# Editing a minibinder against the ribonuclease P protein component

A phenylalanine sits on a helix of the target, the ribonuclease P protein component from Planctomycetota, in a site otherwise rich in arginine and lysine. Facing it is a helical minibinder of 65 residues. All structures and binding outcomes here are computed predictions, not laboratory measurements.

Target sequence: MDQSFSKKERLRKRKEFQLVFDKGERFGNNQLKIYALPNGDSVSRLGLVVGRKFGNSPRRNRFKRILREAYRLNKSLLHYGADIVVIPRPGLTELTLKAIEEKFKIILIQINDKLKK

Starting binder sequence: QEEQEEKELVSILKKAGSMSMKEGIAYMKKQLKKAEKEGKEELADILDAFLMQGGEEFLRDYFSQ

Predicted starting complex, target first:
């Protein structure tokens, strides 16, 4: 099972983020908000939006790595290509890495179920 | 409130997208300060995250075509 996370699997451009926010479906809650939009491709793309409330640059980068790892381990749950924006909320930092991964996994299953229809 | 802030975010991103990189960054910084003064904390958090995301390389990619 491919668990890599390459540069082409990342949302980077303004118009890509803009489209997901404008037309994407909302998932999650006030701990972890996720927006997902079918992209018409086989490869899903991930964008992370982590603000200053999560600390200085090293702390934010650590949190981004945690979220990328959770995505990498579970992206095979997505059978349809989607552009996905992940916005962690402050309450998420109180969770263990395992709990964060599990929450992300559940939302990916919900996204896949929605894309199927 | 959050849904309204979300629509405002989309509007801000669209307008910044019609600008050069320097102008778009300045515009987004201005909108961040405005959101902070107006108590729109989710909007401010998201704008801040875009401006602080990955440093200069991210902003270059973000504002490219």

Each design edits the best binder so far, called the working design, and is compared with it.

## M52→N

Problem: Binder M52, in helix 3, rests against target R52. Does M52→N improve predicted binding?

Solution: Yes, and N52 enters the working design. It only grazes target R60, and binder F63 loses contact with target R14. These contacts do not explain the gain.

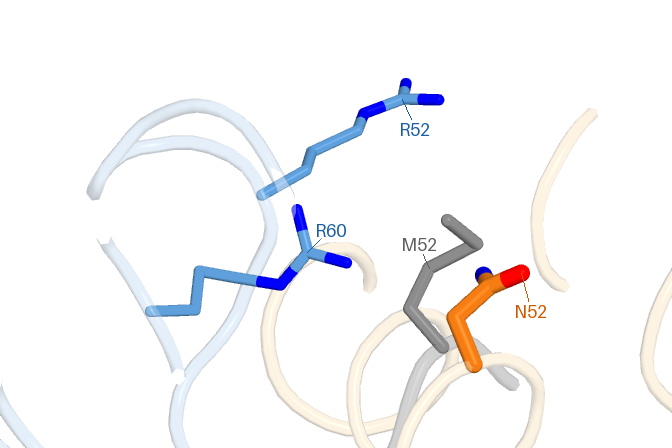
M52→N near target R52 and R60, with the old side chain gray, the new one orange and target residues blue. Each close-up shows one of several predicted models, with close polar atoms joined by dashes; the text counts only contacts that most of the models share.

## Q53→V

Problem: Binder Q53, in helix 3, hydrogen-bonds to the backbone of target L48. Would Q53→V make predicted binding worse or better?

Solution: Worse, so Q53 stays. The variant cannot be placed reliably on the target. Valine is short and has no polar tip, so it probably forfeits the bond to this strand.

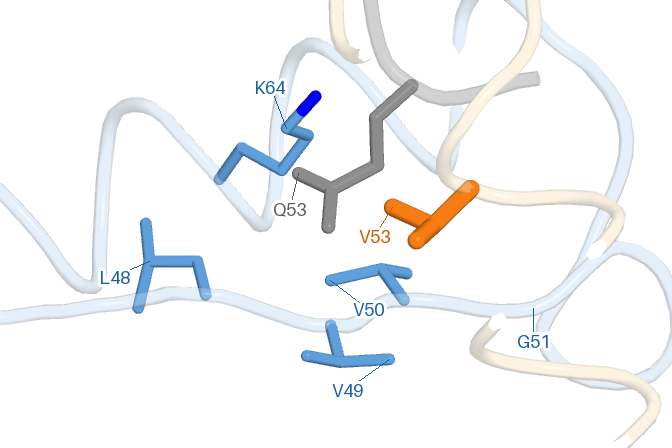
Q53→V with target L48, V49, V50, G51 and K64.

## E42→L

Problem: Binder E42, in helix 3, forms a salt bridge with target K33. What do you predict E42→L does to target engagement?

Solution: Probably much stronger engagement, and L42 is kept. Leucine lies against target K33 and R89, while binder D45 gains a salt bridge to that arginine. Lysine and arginine have hydrocarbon stems beneath their charges, which may give leucine a good surface to cover.

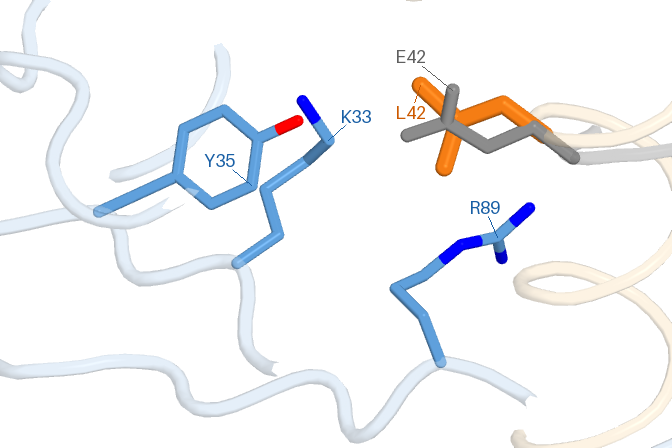
E42→L with target K33, Y35 and R89.

## N52→P

Problem: Binder N52, in helix 3, now brushes target R52. Is complex formation predicted to be favoured or disfavoured by N52→P?

Solution: Disfavoured, so N52 stays. Proline makes no lasting target contact. Binder Q53 loses its hold on target L48 and K64, and binder Y62 leaves target K13. Lacking a backbone amide hydrogen, proline may disturb the helix and displace its neighbour.

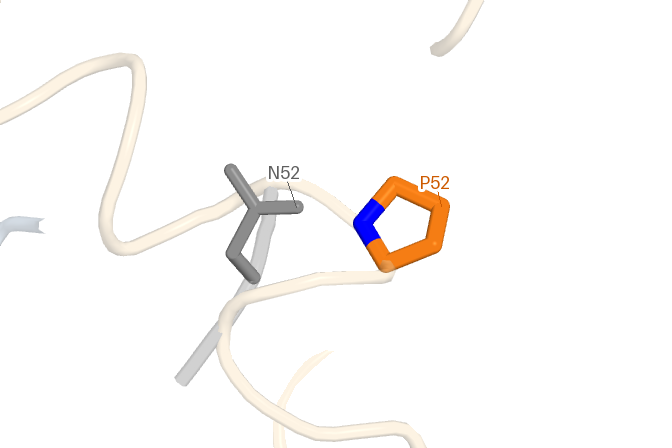
N52→P, with the old binder laid onto the new pose and no target residue close enough to draw.

## D48→Q

Problem: Binder D48, in helix 3, meets target R52 through packing, a salt bridge and a hydrogen bond to the arginine's backbone. Does D48→Q improve predicted binding?

Solution: No, predicted binding is worse, and D48 stays. Glutamine keeps only the packing. Being neutral and longer, it probably lacks both the charge for the bridge and the geometry for the bond.

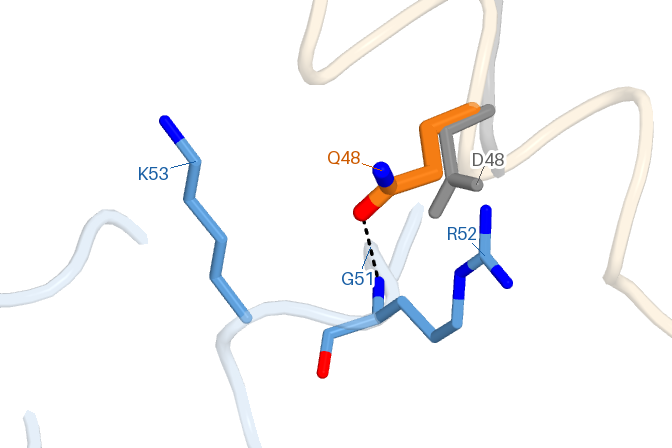
D48→Q with target G51, R52 and K53.

## L9→F

Problem: Binder L9, in helix 1, leans on target F21. Hypothetically, would L9→F make this binder worse or better?

Solution: Far worse in the prediction, so L9 stays. Phenylalanine still touches target F21, but binder I46 loses target V49, and binder S64 loses a hydrogen bond to target K13. The larger ring may push the binder out of its close fit.

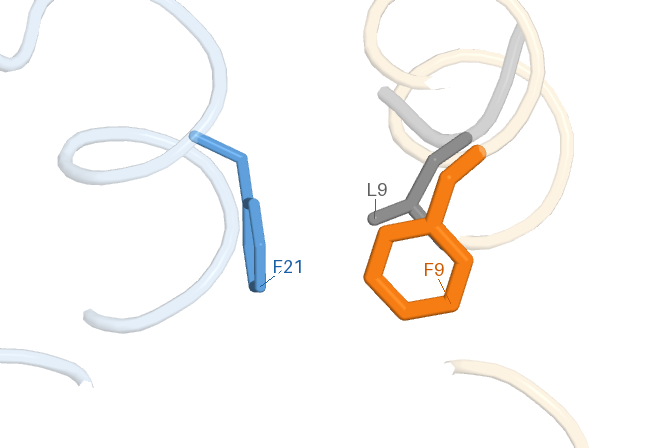
L9→F with target F21.

## I46→W

Problem: Binder I46, in helix 3, nestles among target F21, V49 and I87. What consequence would you predict from I46→W?

Solution: Probably much weaker engagement, and I46 stays. No dependable bound arrangement emerges. Although the patch is hydrophobic, tryptophan is likely too large for the space.

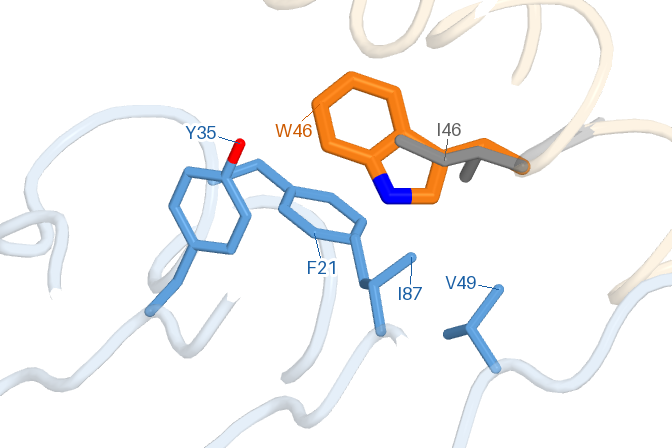
I46→W with target F21, Y35, V49 and I87.

## I46→V

Problem: Binder I46 still contacts target F21, V49 and I87. Is complex formation favoured or disfavoured by I46→V?

Solution: Neither; predicted formation is about the same, and I46 is retained. Valine reaches target F21 and V49 but not I87, while binder L42 trades target K33 for I87. That adjustment may make up for the missing carbon.

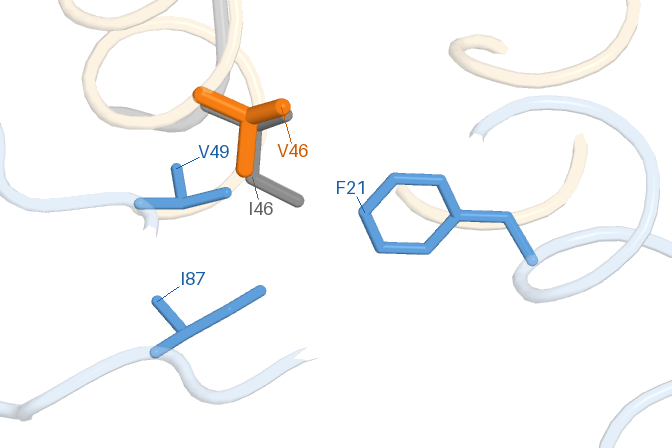
I46→V with target F21, V49 and I87.

## E6→F

Problem: Binder E6, in helix 1, lies against target R26 and Y35, salt-bridging the first and hydrogen-bonding the second. Does E6→F improve predicted binding?

Solution: No, it worsens the prediction and is dropped. The ring contacts target F21, Y35 and I87, and binder E41 meets target K53. However, binder I46 loses target F21, and binder L42 loses target K33. The bulky ring may crowd these neighbours as well as giving up the polar bonds.

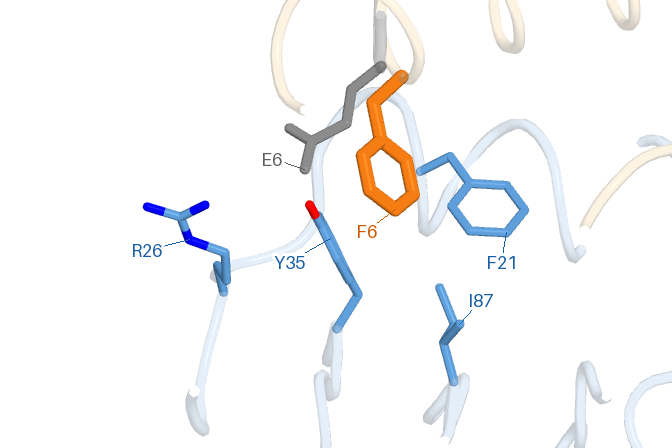
E6→F with target F21, R26, Y35 and I87.

## L13→K

Problem: Binder L13, in helix 1, touches target Q18 and hydrogen-bonds through its backbone to target R14. What do you predict for engagement after L13→K?

Solution: Probably much weaker engagement, so L13 stays. The binder's placement becomes uncertain. A likely cause is that lysine replaces a hydrophobic surface with positive charge near target R14 and K15.

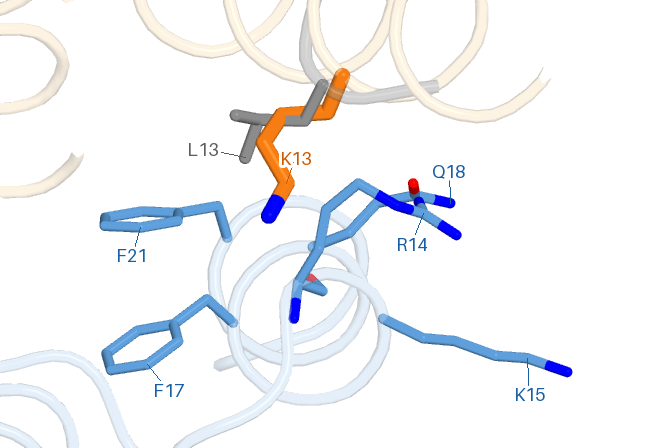
L13→K laid onto the earlier design's pose, with target R14, K15, F17, Q18 and F21.

## G17→Q

Problem: Binder G17, in helix 1, makes only glancing contact with target R14. Is complex formation favoured or disfavoured by G17→Q?

Solution: Neither, as modelled, and G17 stays. Glutamine bonds to target R14 through its backbone, which needs no particular side chain. Gains and losses elsewhere may cancel: binder E6 gains a salt bridge to target K33, for example, while binder D48 loses its bond to the backbone of target R52.

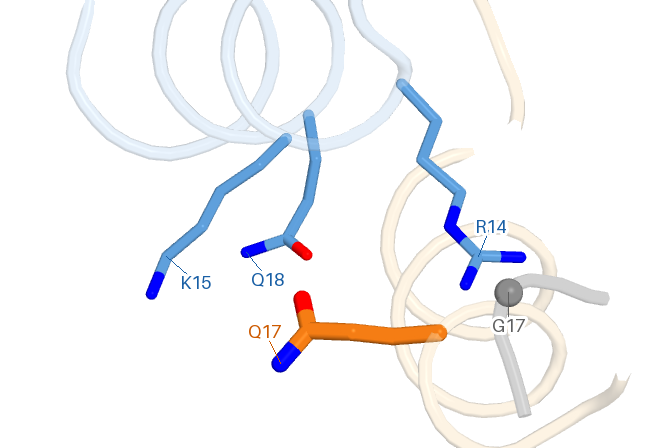
G17→Q with target R14, K15 and Q18.

## E6→D, I46→N and F50→K

Problem: Binder E6 bonds to target R26 and Y35. In helix 3, binder I46 contacts target F21, V49 and I87, and binder F50 contacts target F17, F21 and V49. Do E6→D, I46→N and F50→K together favour or disfavour the complex?

Solution: They strongly disfavour it in the prediction, and none is kept. No trustworthy pose results. Putting two polar side chains against a hydrophobic patch is a plausible cause, but the three effects cannot be separated.

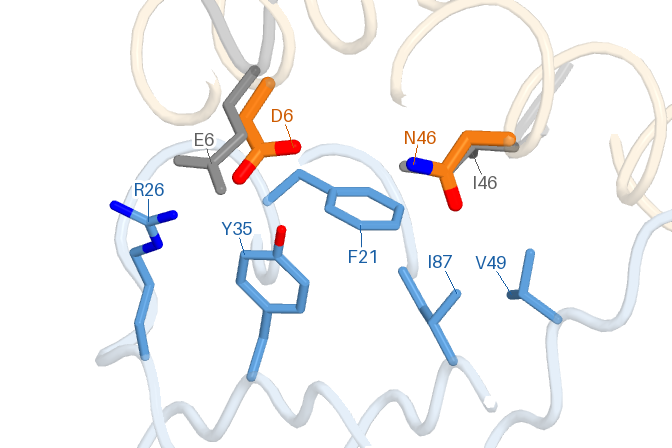
E6→D and I46→N laid onto the earlier design's pose, with target F21, R26, Y35, V49 and I87.

## D48→T

Problem: Binder D48 holds both the side chain and the backbone of target R52. Does D48→T improve predicted binding?

Solution: No, predicted binding is worse, and D48 stays. Threonine touches target R52 without the salt bridge or hydrogen bond. Binder E36 gains contact with that arginine, but binder K14 and F50 lose target Q18 and F21, respectively. As with glutamine, the missing carboxylate probably matters.

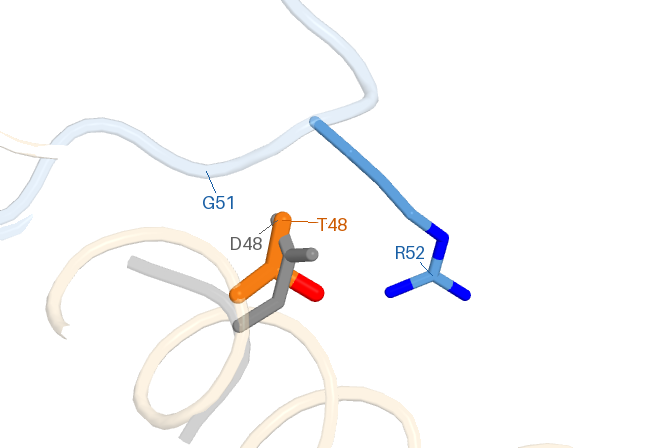
D48→T with target G51 and R52.

## L9→I

Problem: Binder L9 sits against target F21. Hypothetically, would L9→I make binding worse or better?

Solution: Neither, by prediction, so L9 remains. Isoleucine keeps the contact, and binder L13 gains one with target R14. This position seems to tolerate different branching at the same size more readily than an aromatic ring.

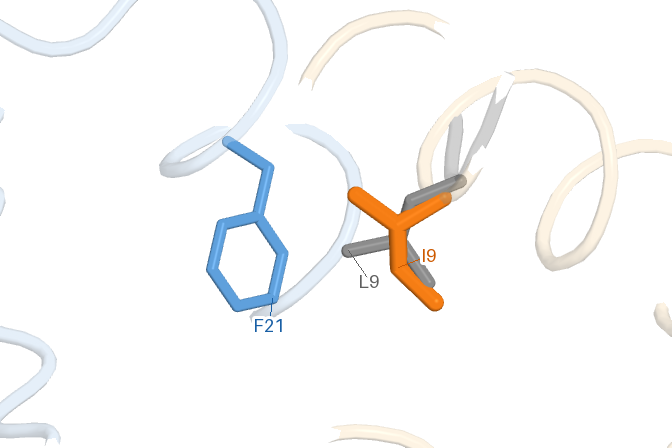
L9→I with target F21.

## L42→I

Problem: Binder L42, in helix 3, covers target K33 and R89. What consequence do you predict for L42→I?

Solution: Probably weaker engagement, and L42 stays. Isoleucine scarcely reaches target R89. Further along the helix, binder A49, F50 and Q53 lose contacts with target V50, V49 and L48, respectively. Branching closer to the backbone may change how the whole helix seats.

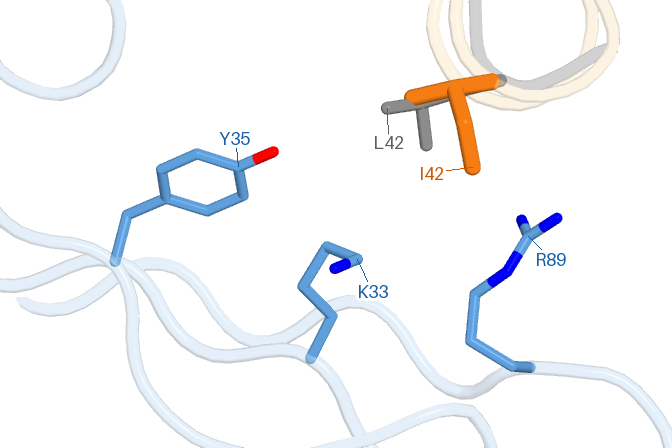
L42→I with target K33, Y35 and R89.

## A16→D

Problem: Binder A16, in helix 1, has no consistent contact with the target. Is complex formation favoured or disfavoured by A16→D?

Solution: Favoured in the prediction, and D16 joins the working design. Aspartate rests on target R14 and forms a salt bridge with it. Binder L13 gains target F17 and binder K14 pairs with target D22, though binder F50 and Y62 lose some packing. Reaching an arginine that alanine misses probably helps.

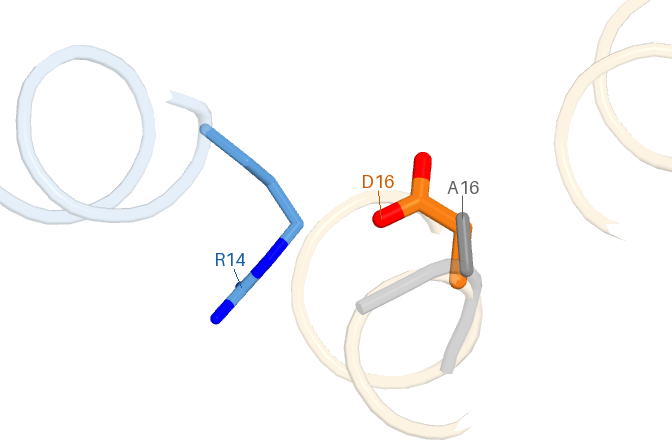
A16→D with target R14.

## Y62→F

Problem: Binder Y62, in helix 4, lies against target R14 and F17 and shares a backbone hydrogen bond with that arginine. Does Y62→F improve predicted binding?

Solution: Yes, and F62 is kept. It preserves those contacts, touches target K13 and adds a backbone bond with target R12, although binder L13 and F58 lose target F17. Removing the hydroxyl may let the ring and backbone settle better along this target loop.

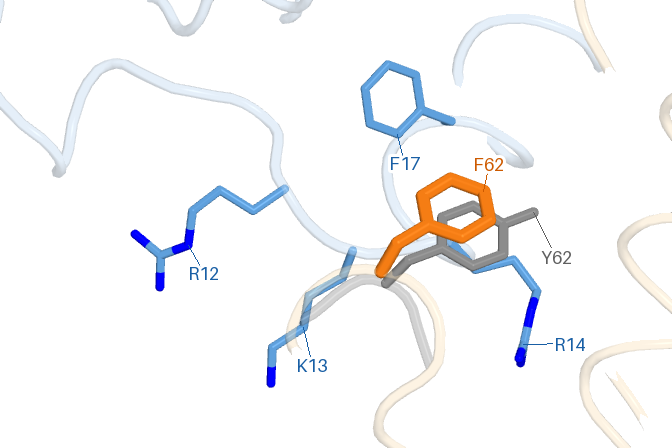
Y62→F with target R12, K13, R14 and F17.

## E2→Y, E6→I and D16→L

Problem: Binder E2, in the opening loop, forms a salt bridge with target K33. In helix 1, binder E6 bonds to target R26 and Y35, and binder D16 pairs with target R14. Would E2→Y, E6→I and D16→L together make predicted binding worse or better?

Solution: Better, and all three are kept. Binder Y2 rests on target K33, binder I6 on target F21 and Y35, and binder L16 on target R14. Binder F58 regains target F17. The packing appears to outweigh the lost salt bridges, but no single edit can be credited.

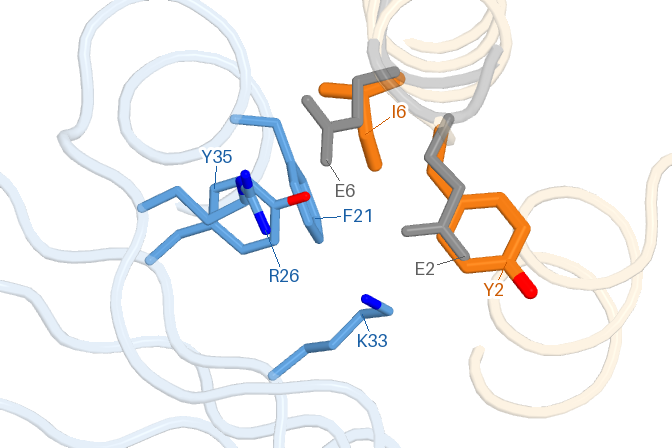
E6→I and E2→Y with target F21, R26, K33 and Y35.

## What this target wants from a binder

The best design overall carries E2→Y, E6→I, A16→L (by way of aspartate), E42→L, M52→N and Y62→F. It is predicted to bind far better than the start, and its interface is modelled with confidence.

Final binder sequence: QYEQEIKELVSILKKLGSMSMKEGIAYMKKQLKKAEKEGKELLADILDAFLNQGGEEFLRDFFSQ

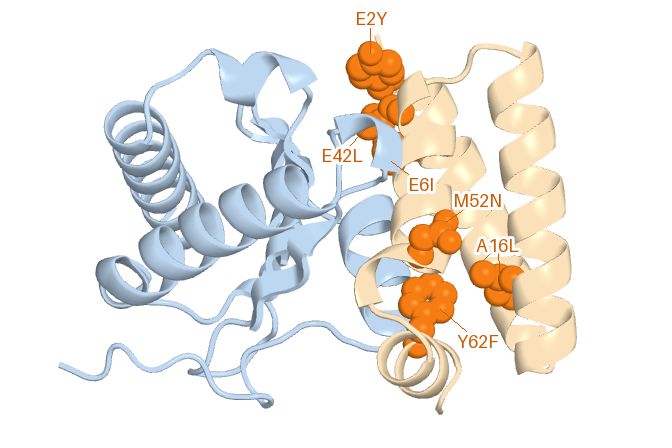
The whole final complex, with the target pale blue, the binder pale orange and side chains that differ from the start as orange spheres.

The predictions favour medium-sized aliphatic side chains around target F21, V49 and I87: leucine or isoleucine at binder position 9, and isoleucine or valine at 46. They also favour packing against the target's basic residues, with leucine at binder position 42 and phenylalanine at 62. Binder L13 and F50 remain as hydrophobic contacts, though the latter is never tested alone. Binder position 16 seems to benefit from reaching target R14, while binder Y2, I6 and L16 are supported only as a set.

Polar side chains are favoured where they bond to the target's backbone, as binder D48 does at target R52 and binder Q53 at target L48. Asparagine is preferred at binder position 52, for unclear reasons.

In the binder, the predictions argue against large rings at 6, 9 and 46, lysine at 13, isoleucine at 42, neutral replacements at 48, proline at 52 and valine at 53. Making 46 and 50 polar together also looks harmful, although that evidence comes from a combined edit.